# Editing a minibinder against a TetR family regulator

The target is a TetR family transcriptional regulator from Actinomycetes.

Target sequence: MPRTVDEAAHARRRDEFLDAAQQLIETKGYEQMSIQDVLNEAGASRGAFYHYYGSKQELLSAVVDRFGQALASVLEPIVSDPDLSALDKLREVFAELAARKDQQRDMLVHTLRVWYSDGNVRVRQKARVGIIDRLTRLLQTIIAQGMREGAFEVSDPTMTSRVLATLIQDLNDDLADHFFAYQAGAVDMAAMERTVVAYTGAFERILGLPTGSVVLDMATLRAWFDPL

Starting binder: MSKEEKLEEIRRKYFERSRELAEKAKRLGAPKFAEYALEVAEEGDDFYFSRGLAVYFLMSASLSEEDMRELAWQNYEIYREAKKALEELER

The predicted pose of the binder on its target:
Amino acid sequence: MPRTVDEAAHARRRDEFLDAAQQLIETKGYEQMSIQDVLNEAGASRGAFYHYYGSKQELLSAVVDRFGQALASVLEPIVSDPDLSALDKLREVFAELAARKDQQRDMLVHTLRVWYSDGNVRVRQKARVGIIDRLTRLLQTIIAQGMREGAFEVSDPTMTSRVLATLIQDLNDDLADHFFAYQAGAVDMAAMERTVVAYTGAFERILGLPTGSVVLDMATLRAWFDPL
Amino acid sequence: MSKEEKLEEIRRKYFERSRELAEKAKRLGAPKFAEYALEVAEEGDDFYFSRGLAVYFLMSASLSEEDMRELAWQNYEIYREAKKALEELER
């Protein structure tokens, strides 16, 4: 369906409020963010805001939806690649979700610290629901392929996909917890490594895969924790 | 052609594609994604293939769903084609 000029302008204004909210969530946190903060950041009037959003909570939902769309956009090409086996697709999904680079680390650490602060508990919980829903659907496609290939041994693909999606999200949260604990001197690198091995082992057991089938790049994770 | 010469040819090809993607990202209003793509192109083969920051930089820009999908698909295509070329070189 073609977009009209009025629809494009409407979408642009809606996106400006989303951009403002996203920046504020990343800098001061959702609980401390006010609608006035959003107006100041977007350079907009209160009347203009209420034309697009009925509340701060509606704005939060829209920010979470945008994150989910970006995640789906990055993962969709992997799931759709006809040249990859199901196991290779799973490995690529893990690589995409886990990879981080040293050059952007300081900025990402600041963003992660605010994201995991108490001021973002509600945002994280709403995001978790959306992430698990999207990962479940993507994993269903991968698992169905793996069953057709004879590579995965799964009795209930639908519920297994959801279980794996929750484990992926929990691993990501646990790695963030380990990272901040490591920076505070409360845990060592081995604690992070044991967590990764436990999660990848769980994936292997759930899918009926040999030990060593699911691997995260441990060298990259170590460098993230302790850059030189 | 030597293995080293073939590697240099692969790097030039996918560096130019990454530059084109960066120019497109700028036009679409994703300058952080564009800057990242150029840094990947300059640092070497391993970074060309990293996609771990794509989610962060796509959500950090004011992009429509269509534009997000377009940038993500093109980034993946560069990564997969480069990876296949490098794998063929090792045979």
């Amino acid at each position: 369906m073609p977009r009209t000029v009025d629809e494009a302008a409407h979408a642009r204004r809606r996106d400006e409020f989303l951009d403002a909210a996203q920046q504020l969530i990343e800098t001061k946190g959702y609980e401390q963010m006010s609608i006035q903060d959003v107006l100041n950041e977007a350079g907009a009037s209160r009347g203009a805001f209420y034309h697009y959003y009925g509340s701060k909570q509606e704005l939060l939902s829209a920010v979470v939806d945008r994150f989910g769309q970006a995640l789906a956009s990055v993962l969709e090409p992997i799931v759709s690649d006809p040249d990859l086996s199901a196991l290779d697709k799973l490995r690529e999904v893990f690589a995409e979700l886990a990879a981080r680079k040293d050059q952007q680390r300081d900025m990402l650490v600041h963003t992660l610290r605010v994201w995991y602060s108490d001021g973002n508990v509600r945002v994280r919980q709403k995001a978790r629901v959306g992430i698990i829903d999207r990962l479940t659907r993507l994993l269903q496609t991968i698992i169905a392929q793996g069953m057709r290939e004879g590579a995965f041994e799964v009795s209930d693909p639908t519920m297994t996909s959801r279980v794996l999606a929750t484990l992926i999200q929990d691993l990501n949260d646990d790695l963030a917890d380990h990272f901040f604990a490591y920076q505070a001197g409360a845990v060592d690198m081995a604690a992070m490594e044991r967590t990764v091995v436990a999660y990848t082992g769980a994936f292997e057991r759930i899918l009926g895969l040999p030990t060593g089938s699911v691997v995260l790049d441990m060298a990259t994770l170590r460098a993230w924790f302790d850059p030189l | 052609m030597s293995k080293e010469e073939k590697l240099e040819e692969i790097r030039r090809k996918y560096f130019e594609r990454s530059r084109e993607l960066a120019e497109k990202a700028k036009r679409l209003g994703a300058p952080k994604f564009a800057e990242y793509a150029l840094e990947v192109a300059e640092e070497g083969d391993d970074f060309y293939f990293s996609r771990g920051l794509a989610v962060y930089f796509l959500m950090s820009a004011s992009l429509s769903e269509e534009d997000m999908r377009e940038l993500a698909w093109q980034n993946y295509e560069i990564y997969r084609e480069a990876k296949k070329a490098l794998e063929e070189l090792e045979r």

All structures here were modelled, and the binding outcomes are predictions drawn from them, not measurements.

## Candidate 1

Y36H, E39R, F57P and S62V together ranked about level with the starting design, which remained the current lead. Binder loop residue 62 traded a hydrogen bond to target D19 for packing against D15. Proline at 57 lost the phenylalanine's contact with target Q104, while R39 settled against Q103 and H36 stayed peripheral. Gains and losses may have cancelled.

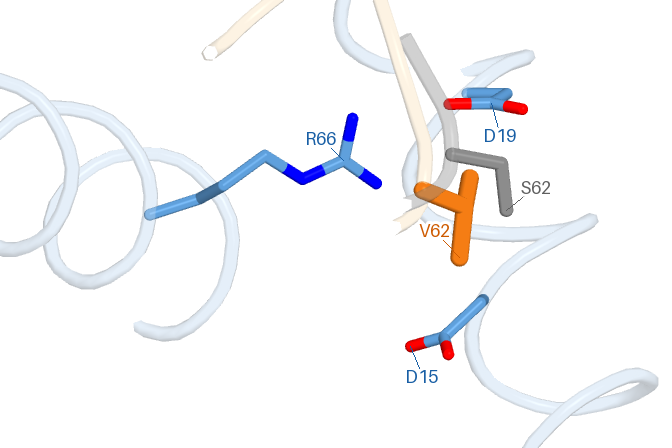
S62V near target D15, D19 and R66, with the old side chain gray, the new one orange and target residues blue. These views use one predicted model apiece and draw its polar contacts as dashes; the discussion ignores those that don't recur across predictions.

## Candidate 2

W73F made little difference in silico and was not kept. The smaller ring on binder helix 4 still covered target E76 and P77 but no longer reached S80, suggesting that this last contact mattered little.

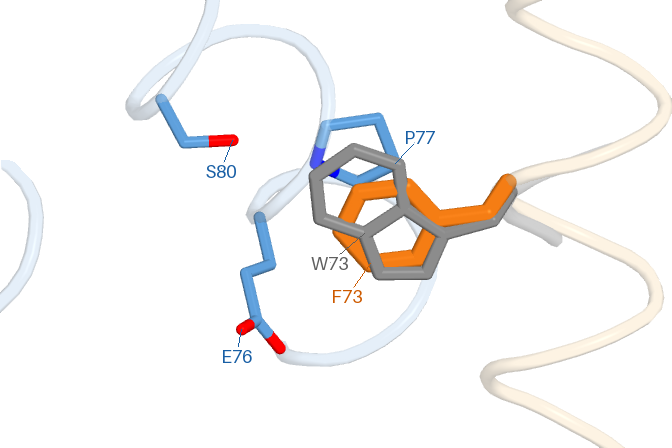
W73F beside target E76, P77 and S80.

## Candidate 3

Y56N ranked higher and became the current lead. The tyrosine on binder helix 3 had rested against target L108, which asparagine only grazed. The contacts don't explain the gain, though a large ring may have fitted poorly here.

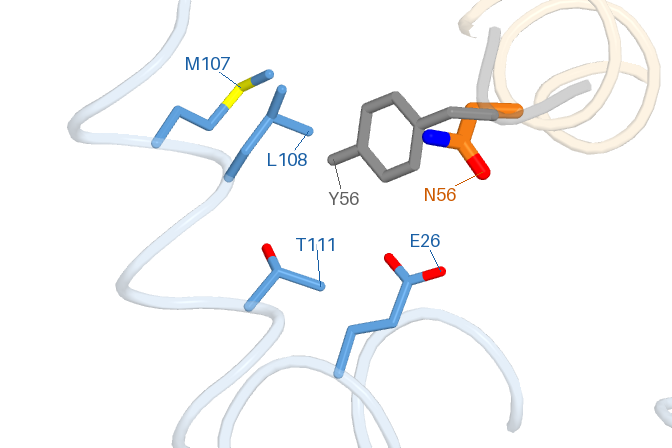
Y56N with target E26, M107 and L108.

## Candidate 4

V40I, S60Q, R69Y and K84R underperformed in silico and were dropped. Tyrosine at binder position 69 lay against target E76 but could not replace the arginine's salt bridge, a plausible cost. R84 preserved the bridge to target D83, and positions 40 and 60 had little contact before or after.

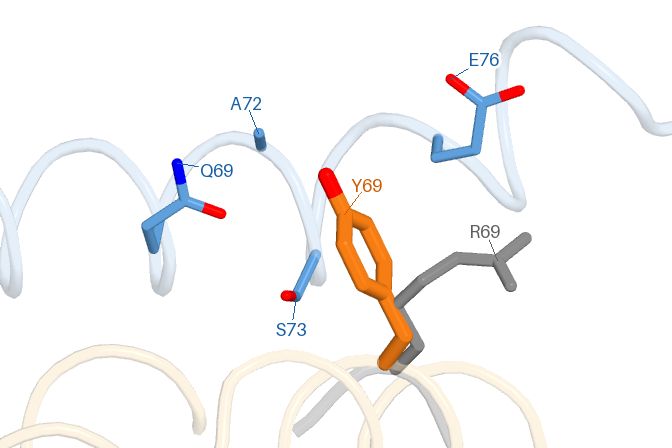
R69Y near target Q69, S73 and E76.

## Candidate 5

With Y48R, R51L, N56H and M59A, the modelled interaction got stronger, and this became the current lead. Binder R51 had paired with target E92 and E96. Now R48, at a loop position that had lacked steady contact, formed those bridges and lay against A95 and A99. Meanwhile, L51 packed against the target's hydrophobic L71, V74 and L75.

Binder H56 gained a hydrogen bond to target E26, while A59 kept a backbone bond to R66 but gave up the methionine's contacts with Q22 and F67. Moving the charge and covering the hydrophobic patch probably helped, although no edit was isolated.

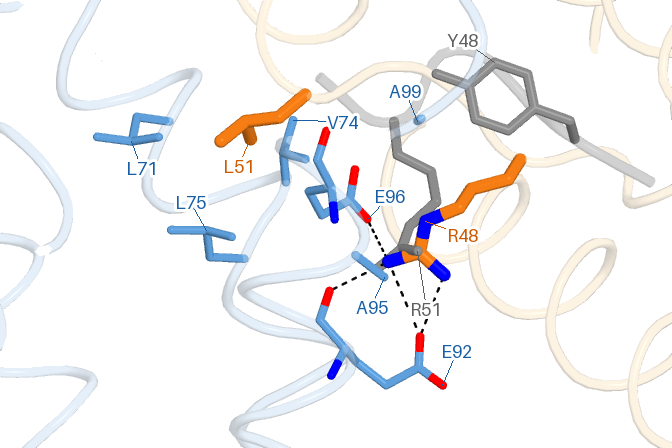
R51L and Y48R with target L71, V74, L75, E92 and E96, the old binder overlaid on the new pose.

## Candidate 6

H56R, A59N, Y76L and R80N ranked far lower and were discarded. No reliable pose emerged, so the new contacts are unknown. The replaced residues had supplied a hydrogen bond to target E26, ring packing on P77 and I78, and both a hydrogen bond and a salt bridge to D81.

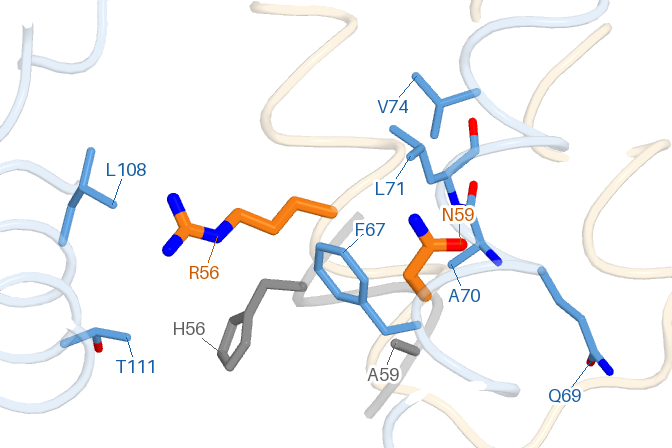
H56R and A59N near target F67, L71 and L108, overlaid on the earlier design's pose.

## Candidate 7

R48M with A72W was strongly disfavored by the calculation, and the lead stood. The binder's placement became uncertain. Methionine could not supply the charge that had paired with target E92 and E96, and tryptophan may have been too bulky where alanine had sat against target S73.

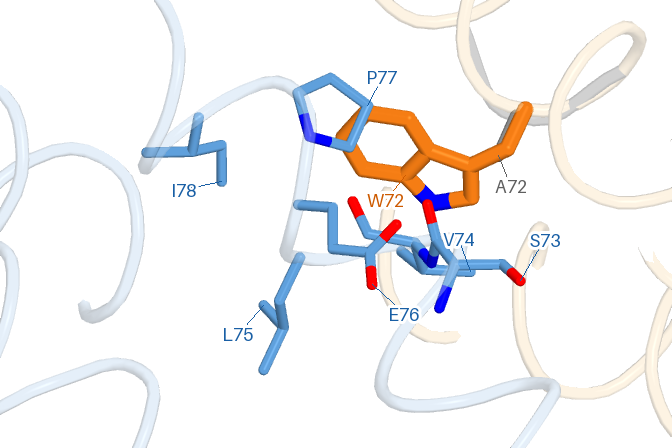
A72W near target S73, V74 and P77, overlaid on the earlier design's pose.

## Candidate 8

V55M, H56F, M68R and W73E underperformed badly in silico and were set aside. Binder M55 lost the valine's contacts with target F67 and V74, and F56 exchanged the E26 hydrogen bond for packing on F67. R68 brought positive charge close to target R66, probably causing repulsion, while E73 kept P77 but lost S80.

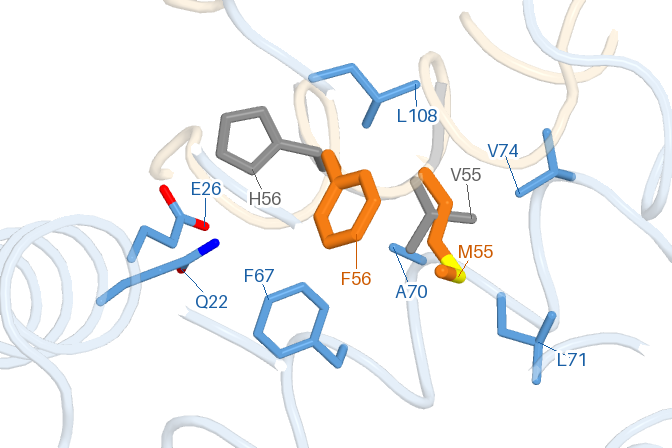
V55M and H56F among target E26, F67, A70, L71 and V74.

## Candidate 9

The combination of E20R, Y36F, V55I and W73R ranked much lower and was not adopted. Binder I55 retained all the valine's partners, and position 20 stayed off the interface. However, R73 scarcely reached target P77, F36 drew back from Q104, and binder R48 lost its bridge to E92. These losses seem likelier causes than the isoleucine.

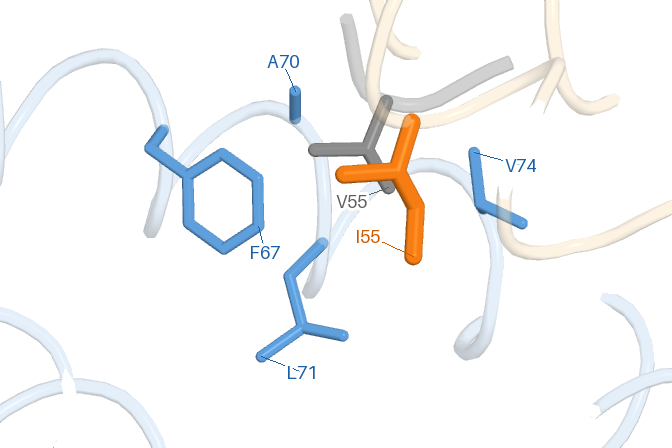
V55I against target F67, A70, L71 and V74.

## Candidate 10

E65S and R69K were expected to hurt binding, so the lead was unchanged. Serine lost the packing against target Q69. Lysine, though still positive, is shorter than arginine and failed to keep the E76 salt bridge. Binder R48 also lost its bridge to target E92.

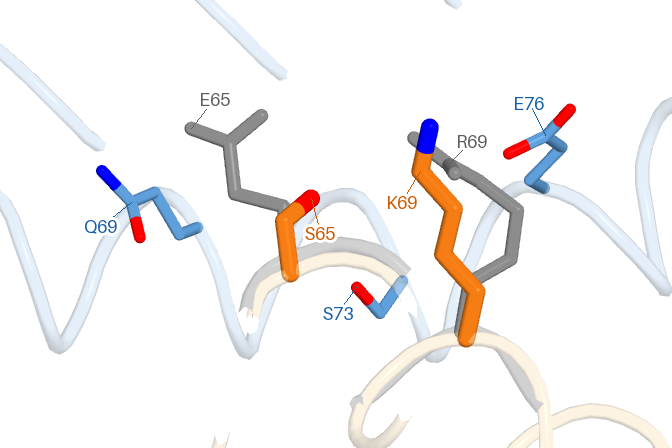
R69K and E65S facing target Q69, S73 and E76.

## Candidate 11

F57P plus Y76L ranked far below the lead and was dropped, with no dependable pose. Binder F57 had touched target Q104 and M107, and proline can disrupt a helix. Yet F57P had been tolerated in candidate 1, on an earlier background. That pointed tentatively to Y76L, which removed the ring over target P77 and I78 and the hydroxyl available to D81.

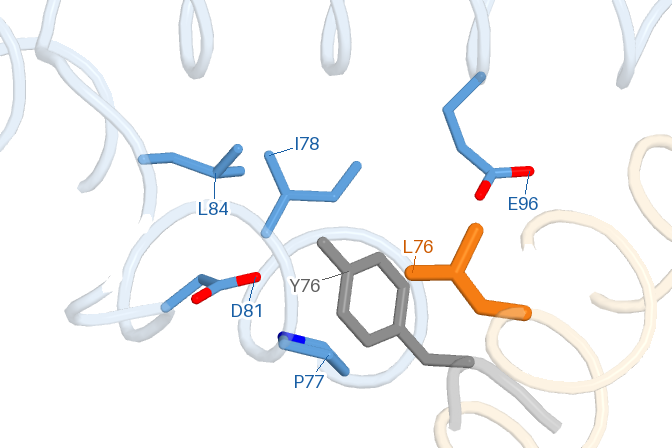
Y76L near target P77, I78 and D81.

## Candidate 12

L51H and L53Q weakened the modelled interaction and were not kept. Histidine reached target I78 but lost L71 and L75, while glutamine kept L108 and lost Q104. Both edits put polar groups against hydrophobic target surface, probably a poorer match than leucine.

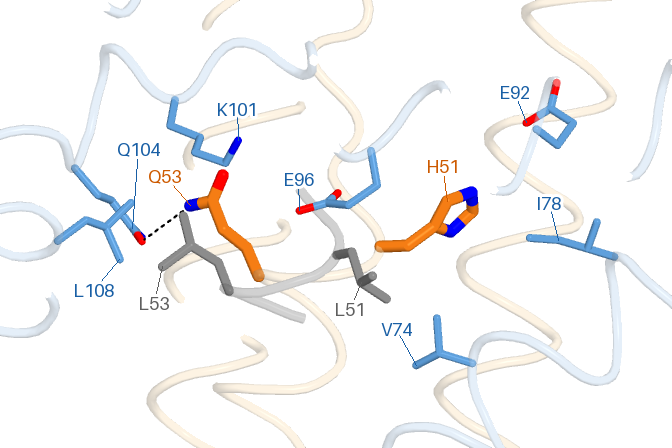
L51H and L53Q with target V74, I78, E96, Q104 and L108.

## Candidate 13

The calculation heavily disfavored L51K with M68F, leaving the lead in place. The binder shifted, and K51 left the target's L71, V74 and L75 patch to touch only A99, consistent with a charge being costly to bury. F68 moved off target R66 and Q69 toward S73 and V74.

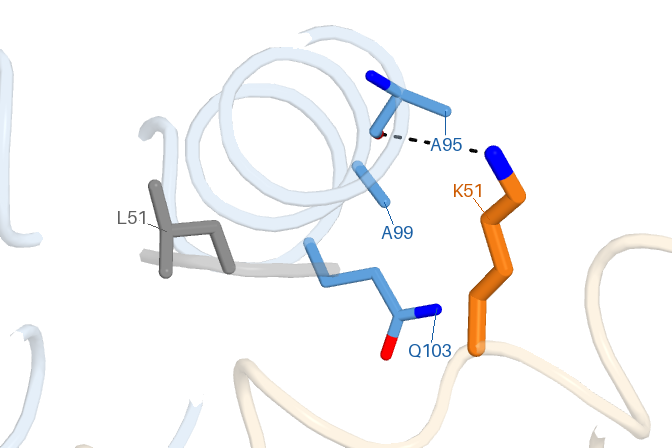
L51K near target A95, A99 and Q103, the old binder overlaid on the new pose.

## Candidate 14

E39N, S50Q, A72K and Y76N ranked far lower and were discarded. The pose was too uncertain to read. Binder E39 had hydrogen-bonded to target Q104, while S50 had been marginal. As in earlier candidates, enlarging binder A72 or removing the Y76 ring may have spoiled the fit of helix 4.

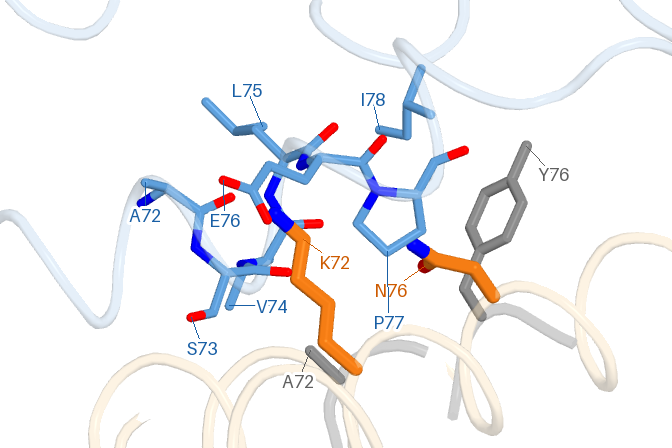
Y76N and A72K near target S73, P77 and I78, overlaid on the earlier design's pose.

## Candidate 15

R48D alone made the modelled interaction much weaker, so arginine stayed. Aspartate lost both salt bridges to target E92 and E96 and the packing on A95 and A99, merely brushing R100. Binder H56 also lost its bond to target E26. This single edit was the clearest evidence that the acidic pair favors a long, positive partner.

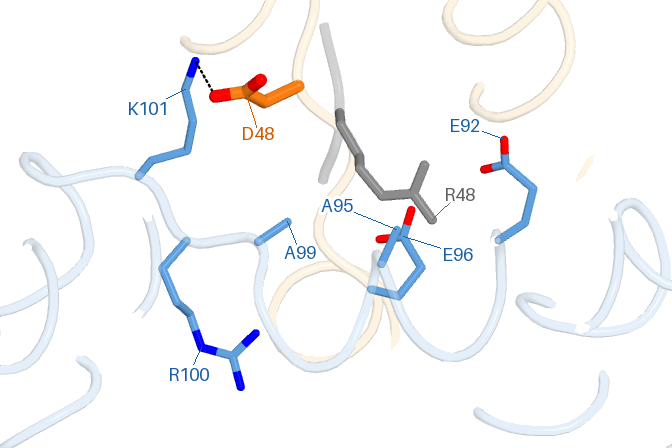
R48D with target E92, A95, E96, A99 and R100.

## Candidate 16

L51W with A54V outperformed the current lead in silico and replaced it. Tryptophan kept the contacts with target L75 and E96, packed against V93 and hydrogen-bonded to the V93 backbone, something leucine's side chain cannot do. It gave up L71 and V74, but binder V54 still covered V74. Elsewhere, binder Y36 and E43 gained a backbone-directed hydrogen bond and a salt bridge, respectively, to target R100. The two edits' contributions could not be separated.

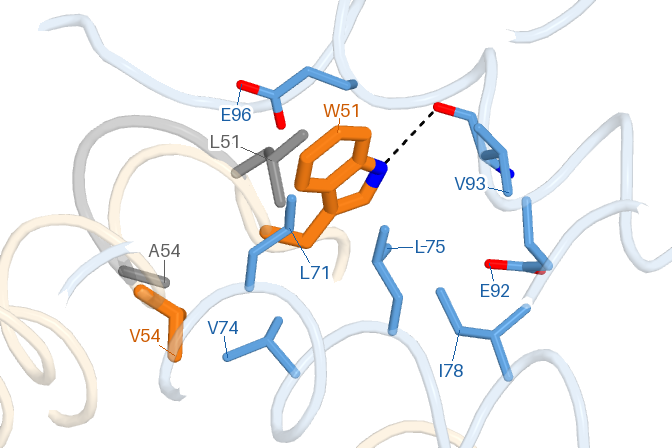
L51W and A54V among target V74, L75, V93 and E96.

## Candidate 17

E43F, Y76F, R80V and K84R were expected to hurt binding severely and were not retained. No trustworthy pose was found. Phenylalanine at 43 could not reproduce the glutamate's polar bonds to target R100 and Q103. F76 and V80 lacked the hydroxyl and charge that had engaged target D81, whereas R84 conserved its charge.

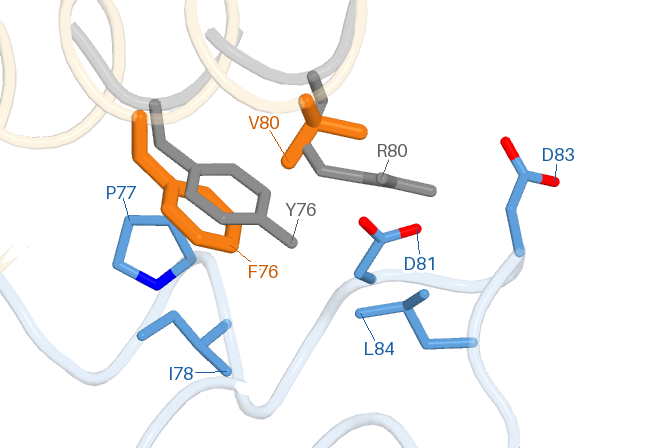
Y76F and R80V near target P77, I78 and D81, overlaid on the earlier design's pose.

## What the target wants from a binder

The best design was candidate 16, carrying Y48R, R51W, A54V, Y56H and M59A. It ranked far above the start, with a confidently predicted interface.

Final binder: MSKEEKLEEIRRKYFERSRELAEKAKRLGAPKFAEYALEVAEEGDDFRFSWGLVVHFLASASLSEEDMRELAWQNYEIYREAKKALEELER

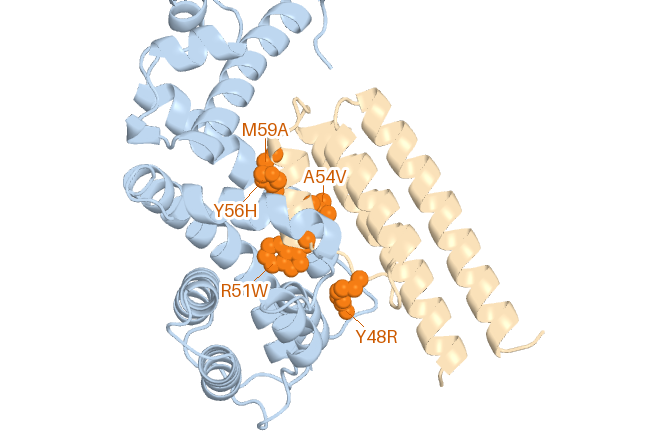
The final complex, target pale blue and binder pale orange, with side chains that differ from the start as orange spheres.

The predictions favored a hydrophobic centre on binder helix 3: W51 against target L75 and V93, V54 and V55 over the F67, L71 and V74 patch, and L53 against L108. At binder position 56, the leads carried modest polar side chains.

Around that centre, they favored complementary charges: binder R48 by target E92 and E96, E43 by R100, and R80 and K84 by D81 and D83. Helix 4 did best with a small residue at 72, an aromatic at 73, arginine at 69, and tyrosine at 76 covering target P77 and I78 while bonding to D81.

The clearest thing to avoid was an acid at binder position 48. Candidates with histidine or lysine at 51, bulk at 72, charge at 73, arginine at 68 or any replacement of Y76 also ranked lower, though always alongside other edits.